User: Which surface of human Calcyclin-binding protein does this minibinder cover?

The target is: ASEELQKDLEEVKVLLEKATRKRVRDALTAEKSKIETEIKNKMQQKSQKKAELLDNEKPAAVVAPITTGYTVKISNYGWDQSDKFVKIYITLTGVHQVPTENVQVHFTERSFDLLVKNLNGKSYSMIVNNLLKPISVEGSSKKVKTDTVLILCRKKVENTRWDYLTQVEKECKEKEKPSYDTETDPSEGLMNVLKKIYEDGDDDMKRTINKAWVESREKQAKGDTEF

The starting binder is: SREMMRRMMIRMLKRKYKEVKNDITFATDFIELIEELGEEEYKEIISILKKIRRRLMRAHYMLKMEIYRLMAQ

Co-folded model of the target and the binder:
């Protein structure tokens, strides 16, 4: 991720050297600043995380992790659910070959963290805070499968559908969910509103939408195109 | 290259320009057809669609101006 941001920054710098129009240069400068800020924040987060580990050390946990290489943050996973469980699938090549004591999971009612030690010379960490709904700590577990760690979070309230995994994901997705707000891309906004109107509309409304599609295509075929 | 980047930007902007023009045409036809239905319950939908169409028209104009600017280079 940091390496990709550095590549993005370098490309923007090259484009800035070539750009001559004020509007284009202003846009590239703004993008350059965004990338620089993301890199700075990521570096600060990494340094702060390391300092927090040193400050918050418990004797039993600290000695072993520090000596075995660096820790990779897991960010790519899949999840689904059943009536009783929220299931998180984490792909880690070779994880079935490490000792069981090296695959550690800790649950709370609203979180879990996974630490996989000494896999291919690295450690892997995943922390999921603010699970959408409560889970049963006692009923939650993990299973190690071929190249996969499966986290089983037992739902505290069974038969309750989780539309998202975490509260943060819900808040982000619901802010992005169109509800007649079209300020960022009016074409996208039109499509979202039409979808809702079509799904909620009666037969007359559905027919009207289809008629408008046909009529607008006929006009588009006859109209002059400036470009 | 500089010229390649300019040509790519023009192509991308032209594609969006056509998309926005088509959206304006559709929205106009749809609003007219709903207005012909004459139902009081559709007034809110019409208002929302007219707001979206105004934003599409603004975007259409701005895209046109940017395309002309890049072509004049």
């Amino acid at each position: 991720a940091s390496e990709e941001l550095q590549k993005d920054l370098e490309e923007v710098k090259v484009l800035l050297e070539k750009a001559t129009r004020k509007r284009v240069r202003d846009a590239l400068t703004a993008e350059k600043s965004k990338i620089e800020t993301e890199i700075k924040n990521k570096m600060q987060q990494k340094s702060q995380k390391k300092a927090e580990l040193l400050d918050n050390e418990k004797p039993a946990a600290v000695v072993a992790p520090i000596t075995t290489g660096y820790t990779v943050k897991i960010s790519n996973y899949g999840w689904d659910q059943s009536d009783k469980f929220v299931k998180i699938y984490i792909t880690l090549t070779g994880v079935h070959q490490v000792p069981t004591e090296n695959v550690q999971v800790h649950f709370t009612e609203r979180s879990f963290d996974l630490l996989v030690k000494n896999l291919n010379g690295k450690s892997y960490s995943m922390i999921v805070n603010n699970l959408l709904k409560p889970i049963s700590v006692e009923g939650s577990s993990k299973k190690v499968k071929t190249d996969t760690v499966l986290i089983l979070c037992r739902k505290k309230v069974e038969n309750t559908r989780w539309d998202y995994l975490t509260q943060v994901e819900k808040e982000c997705k619901e802010k992005e969910k169109p509800s007649y707000d079209t300020e960022t891309d009016p074409s996208e906004g039109l499509m979202n509103v039409l979808k809702k109107i079509y799904e909620d509309g009666d037969d007359d409304m559905k027919r009207t939408i289809n008629k408008a599609w046909v009529e607008s295509r006929e006009k588009q075929a006859k109209g002059d195109t400036e470009f | 290259s500089r010229e390649m980047m300019r040509r790519m930007m023009i192509r991308m902007l032209k594609r969006k320009y056509k998309e926005v023009k088509n959206d304006i045409t559709f929205a106009t036809d749809f609003i007219e057809l709903i207005e012909e239905l004459g139902e009081e319950e559709y007034k809110e939908i019409i208002s929302i669609l007219k707001k979206i169409r105004r934003r599409l028209m603004r975007a259409h104009y701005m895209l046109k101006m940017e395309i002309y600017r890049l072509m004049a280079q």

Advisor: Its two helices cover a hydrophobic patch on the target's C-terminal helices, including L190, V193, L194, I197, M205 and A212, and reach the loops around D185 and F227. All structures and outcomes here are computed, with none measured in an experiment. Residues numbered up to 73 are the binder's unless I say otherwise; higher numbers are the target's.

User: What do N22P, F30L and L37Q do in the first helix?

Advisor: They are predicted to impair binding, so the start remains the running best. P22 loses the hydrogen bond to Q220, and the smaller L30 no longer reaches L194, I197 or M205, although Q37 gains a hydrogen bond to T208. Proline may also strain the helix, but no edit is isolated.

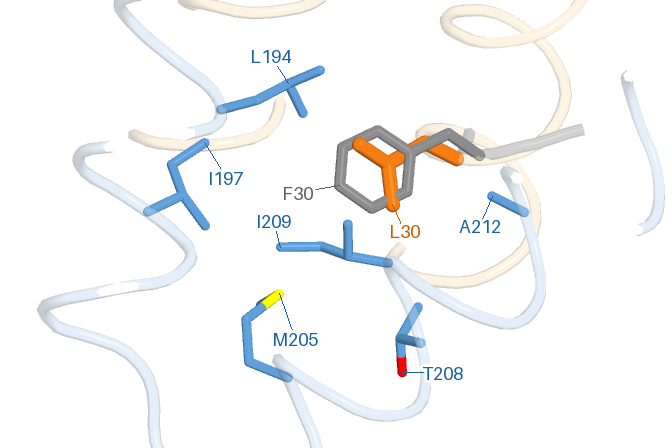
F30L beside target L194, I197, M205 and A212, with the old side chain gray, the new one orange and target residues blue. Dashes in these pictures mark polar contacts in a single prediction; the text counts only contacts that most of the models share.

User: How about K64H, I67F and R69L in the second helix?

Advisor: This variant is also predicted to impair binding. H64 trades a salt bridge with E226 for contact with F227, which position 67 still touches, while position 69 has no steady partner. The binder shifts and Y17 loses its hydrogen bond to E226, so weaker polar anchoring may be responsible.

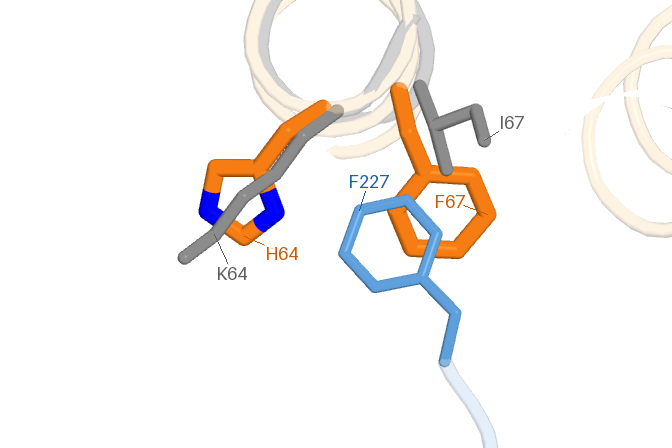
K64H and I67F near target F227, with the old binder laid onto the new pose.

User: And K16R with T25I?

Advisor: The pair is predicted to improve binding and is carried forward. R16 keeps the salt bridge to D185 and adds a hydrogen bond to S187, as arginine's broader charged group allows. The larger I25 rests against Q220 as well as S216 and K219. The pose shifts, and either edit could be contributing.

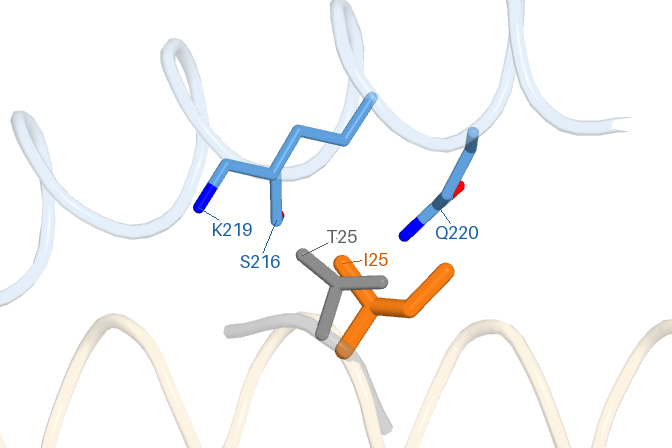
T25I beside target S216, K219 and Q220.

User: What happens with K14L, R15H and I52Y?

Advisor: Impaired binding is predicted relative to the new running best. L14 still meets F227, and position 15 stays off the interface. Y52 keeps V193 but exchanges L190 for Y180 and G189, and the binder moves. The ring may fit this hydrophobic spot less well than isoleucine.

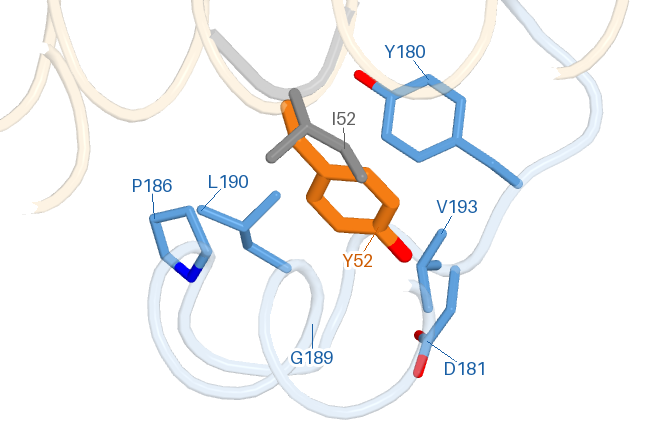
I52Y near target Y180, G189, L190 and V193, with the old binder overlaid on the new pose.

User: What about M5I, Y42L, I48V and I52L?

Advisor: Together they are predicted to impair binding. Position 5 has no steady contact and L42 retains M205, but the shorter V48 only grazes V193, and L52 swaps L190 for G189 as the pose shifts. Side-chain shape seems to matter here, beyond hydrophobicity alone.

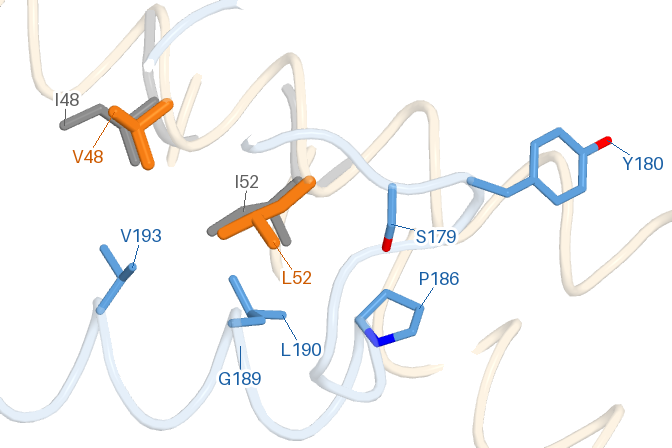
I52L and I48V around target G189, L190 and V193.

User: How do L37Q and R55A fare?

Advisor: Predicted binding is essentially unchanged, so neither is kept. Q37 replaces contact with D204 by a hydrogen bond to T208. A55 gives up the E183 salt bridge but lies against T182 and P186. That bridge may be worth little, or the gains may offset it.

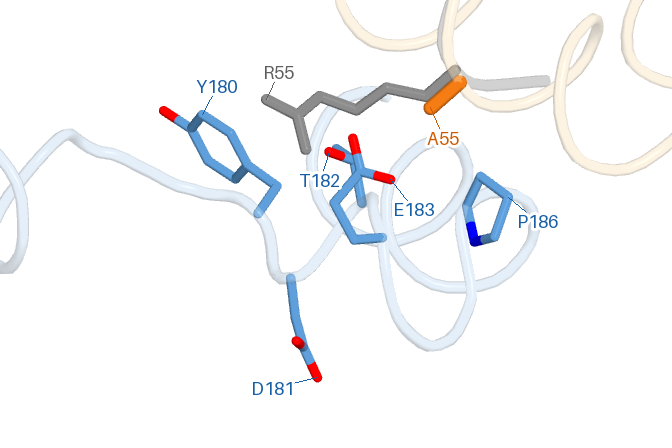
R55A beside target T182, E183 and P186.

User: What of M4Y, Y17I, N22S and D23H?

Advisor: These are predicted to impair binding. I17 loses E226 and F227, and S22 loses the hydrogen bonding to Q220, although H23 keeps S187 and L190 and adds M191. In the shifted pose, Y4 and I17 meet target T37 and target L54 respectively, which apparently does not compensate.

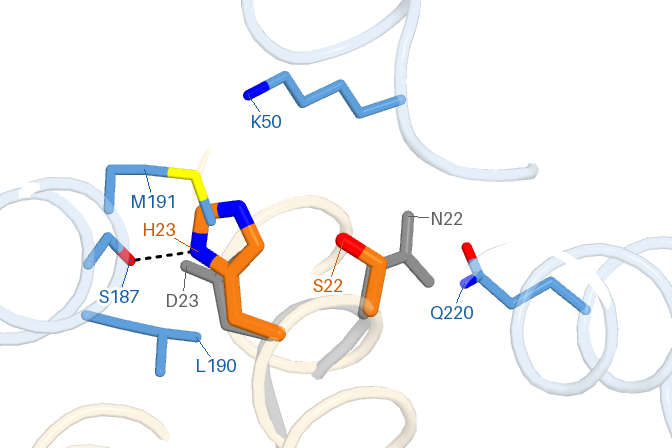
D23H and N22S near target S187, L190, M191 and Q220, with the old binder overlaid on the new pose.

User: And F26I with Y42R?

Advisor: The prediction is impaired binding. F26 nestles among L194, A212, W213 and S216; of these, I26 keeps only W213, touching L190 and Q220 instead as the binder shifts. R42 scarcely reaches M205, where tyrosine rested. Losing aromatic bulk against the hydrophobic patch is a plausible cause.

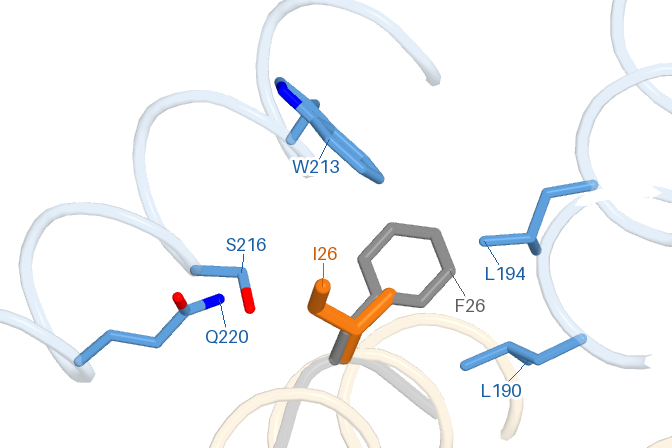
F26I among target L190, L194, W213, S216 and Q220, with the old binder overlaid on the new pose.

User: What do K18L, K21N, N22Y and R55H do?

Advisor: They are predicted to impair binding. Position 18 stays marginal, N21 loses the hydrogen bond to D224's backbone, and H55 exchanges the E183 salt bridge for a hydrogen bond to T182. Y22 holds Q220 and adds R217. The binder shifts, pulling I34, I45 and I48 off the hydrophobic patch, which may outweigh those gains.

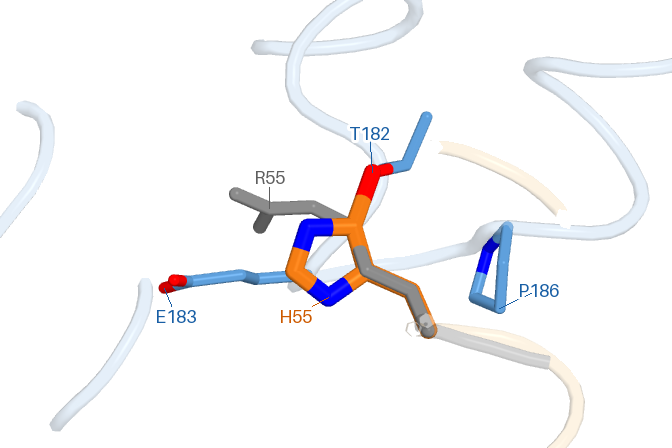
R55H near target T182, E183 and P186, with the old binder overlaid on the new pose.

User: How about N22D, D29T and E44Y?

Advisor: This variant is predicted to improve binding and becomes the running best. T29 removes a negative charge near E215, touches A212, and holds K219 by a hydrogen bond instead of a salt bridge. D22 keeps its backbone hydrogen bond to Q220, while Y44 has no steady contact. Reduced repulsion could explain the gain, though the edits come together and the pose shifts.

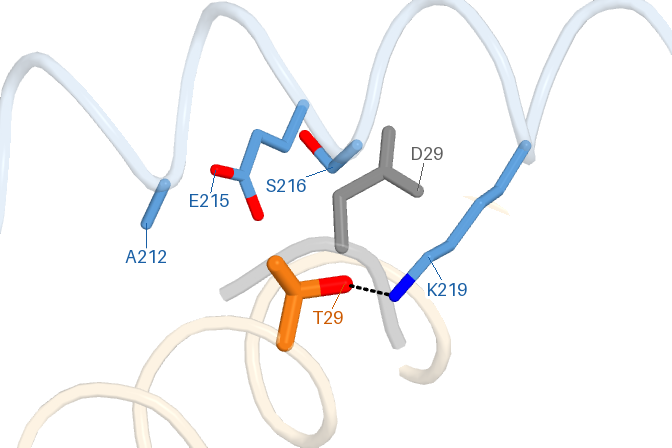
D29T beside target A212, E215, S216 and K219.

User: What happens with E32R, E39R, R55A and A59L?

Advisor: Binding is predicted to stay about the same, and none is kept. R32 pairs with E215 but now faces the like charge of K219, its former partner. In the binder's loop, R39 gains salt bridges to D202 and D204. A55 retains P186, and L59 meets P186 and target L53. Losses, including T29's hydrogen bond to K219, may cancel the gains.

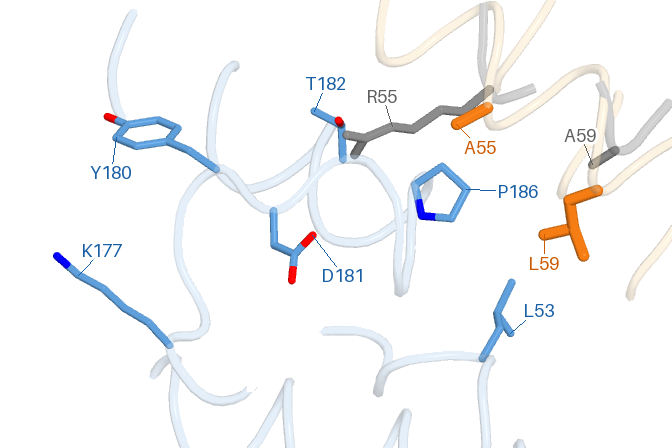
R55A and A59L near target L53, K177 and P186.

User: And K18R, E39R, I48L and A59L?

Advisor: They are predicted to improve binding slightly, and all are carried forward. R39 again complements the acidic D202 and D204. L48 extends beyond V193 to P178, S179 and Y180, while R18 settles against T225 and L59 against P186. Charge pairing and fuller loop coverage may share the modest benefit.

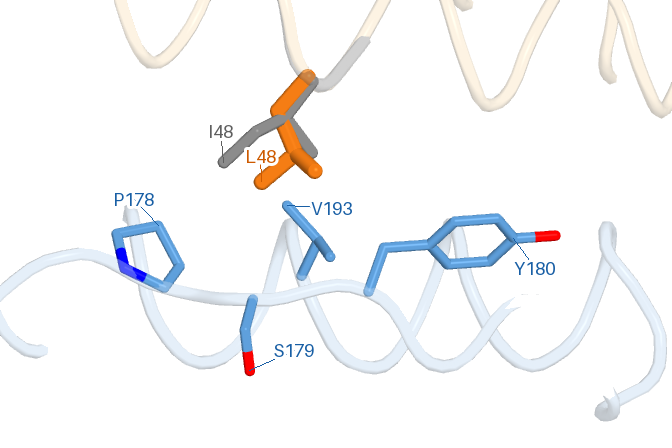
I48L near target P178, S179, Y180 and V193, with the old binder overlaid on the new pose.

User: What about K51F and I67M?

Advisor: No real change in binding is predicted, so the running best stands. F51 keeps Y180 and adds T182, and M67 touches F227 as isoleucine does. Both seem to do much the same job as the side chains they replace.

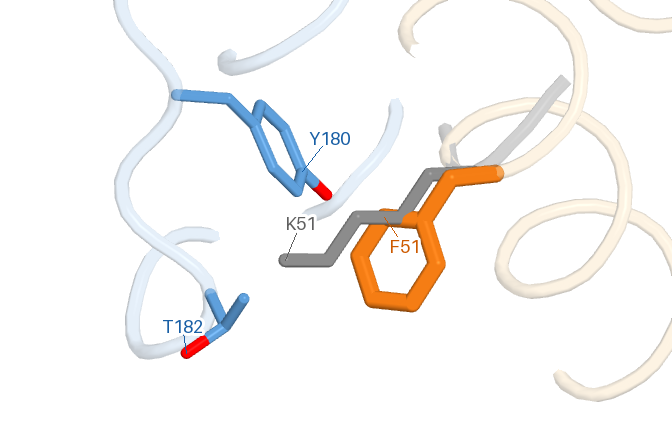
K51F beside target Y180 and T182.

User: How do D22L, R39I, I45F and K51Y fare?

Advisor: This set is predicted to impair binding. L22 loses the backbone hydrogen bond to Q220, and I39 cannot form the salt bridges to D202 and D204. F45 adds V193 and K196, and Y51 hydrogen-bonds to D181, but the lost polar contacts may matter more.

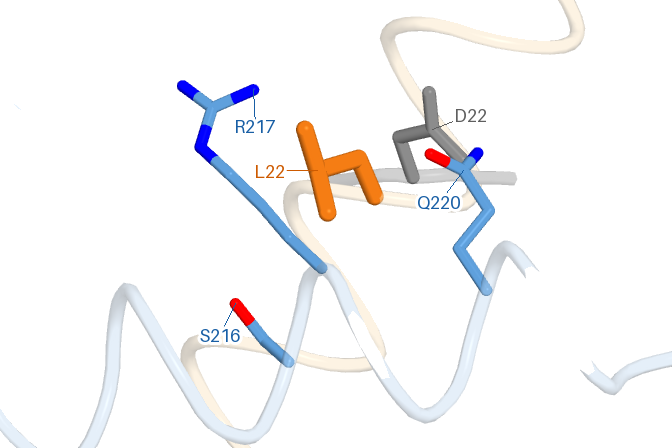
D22L beside target S216, R217 and Q220.

User: What of F30L, I34L, L37Q and R55A?

Advisor: Predicted binding holds roughly level, and the edits are dropped. L30 loses L194 and M205, while L34 keeps M205 and adds T208, to which Q37 hydrogen-bonds. A55 gives up hydrogen bonds to Y180 and the backbones of T182 and T184. The contacts do not clearly explain why these losses cost so little.

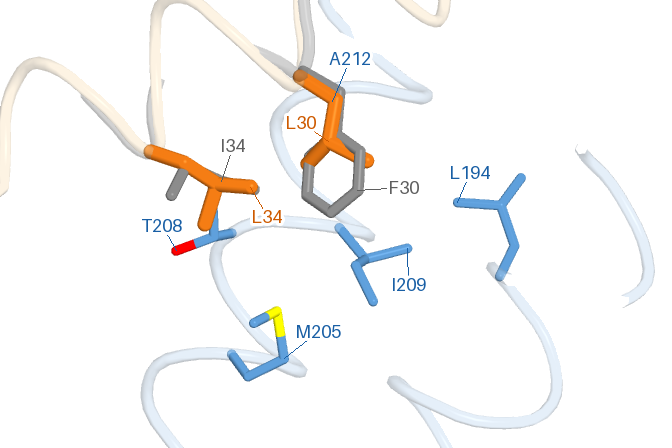
F30L and I34L among target L194, M205, T208, I209 and A212.

User: And T29I, F30L and R55A?

Advisor: Again, binding is predicted to be about unchanged from the running best. I29 loses the hydrogen bond to K219 but lies along both E215 and K219. L30 and A55 shed the same contacts as before, retaining T208, I209 and A212, and Y180 and P186, respectively. That remaining packing may suffice.

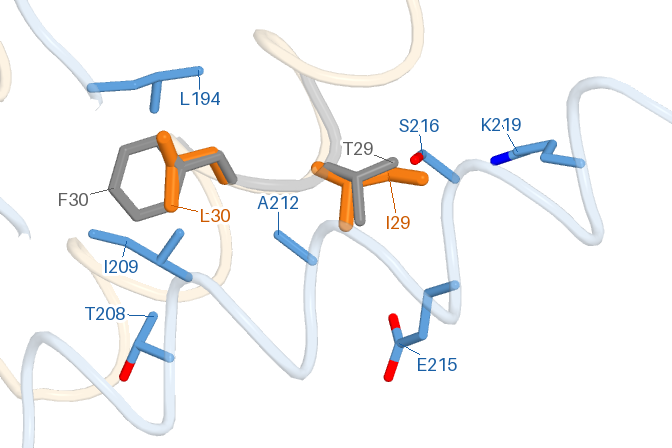
F30L and T29I near target L194, T208, A212, E215 and K219.

User: What do T29I, L37Q and R55A do?

Advisor: They leave predicted binding about where it is and are not kept. I29 again trades a hydrogen bond for wider contact, Q37 bonds to T208, and A55 loses its hydrogen bonds to the target loop. The outcome is similar with F30 retained, suggesting that position 30 tolerates either phenylalanine or leucine here.

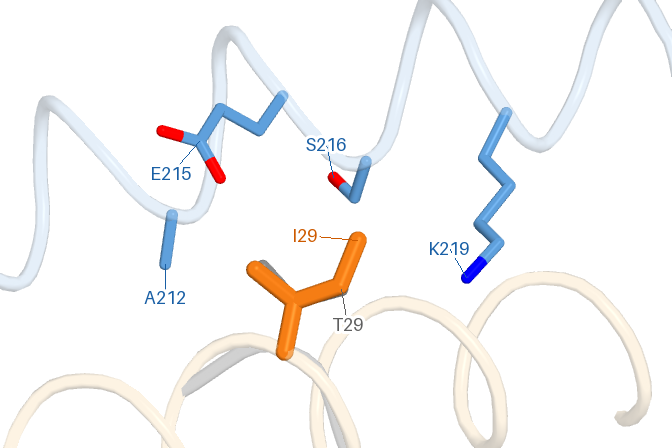
T29I near target A212, E215, S216 and K219, with the old binder overlaid on the new pose.

User: Which design is best overall, and what does this target want?

Advisor: The best carries K16R, K18R, N22D, T25I, D29T, E39R, E44Y, I48L and A59L, which together are predicted to improve binding greatly over the start. Its interface is confidently modelled, with Y44 now reaching K177 and P178.

Its sequence is: SREMMRRMMIRMLKRRYREVKDDIIFATTFIELIEELGREEYKYIISLLKKIRRRLMRLHYMLKMEIYRLMAQ

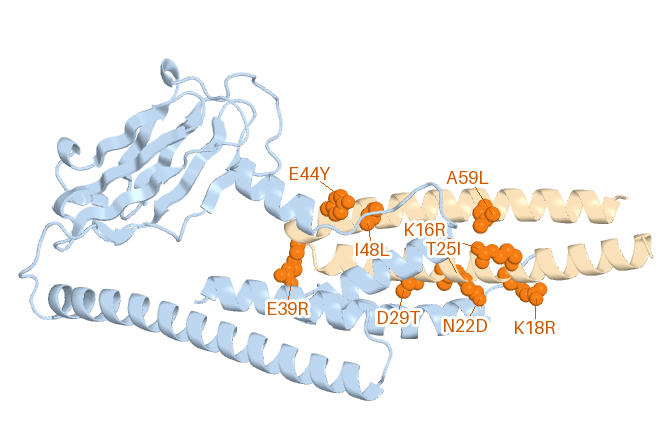
The final complex, with the target pale blue, the binder pale orange and side chains that differ from the start as orange spheres.

The predictions favor a hydrophobic center: F26 against L194 and W213, F30, I34 and Y42 around M205, and L48 and I52 over V193. Around it, they favor polar partners: R16 for D185 and S187, Y17 and K64 for E226, aspartate or asparagine at 22 for Q220, and R39 for D202 and D204. Uncharged side chains at 25 and 29 suit the surface around S216, while R55 appears dispensable.

They argue against proline at 22, shrinking F26 or residue 48, replacing I52, and removing the partners of E226 or the acidic pair. Each of these preferences is an inference from edits made in combination.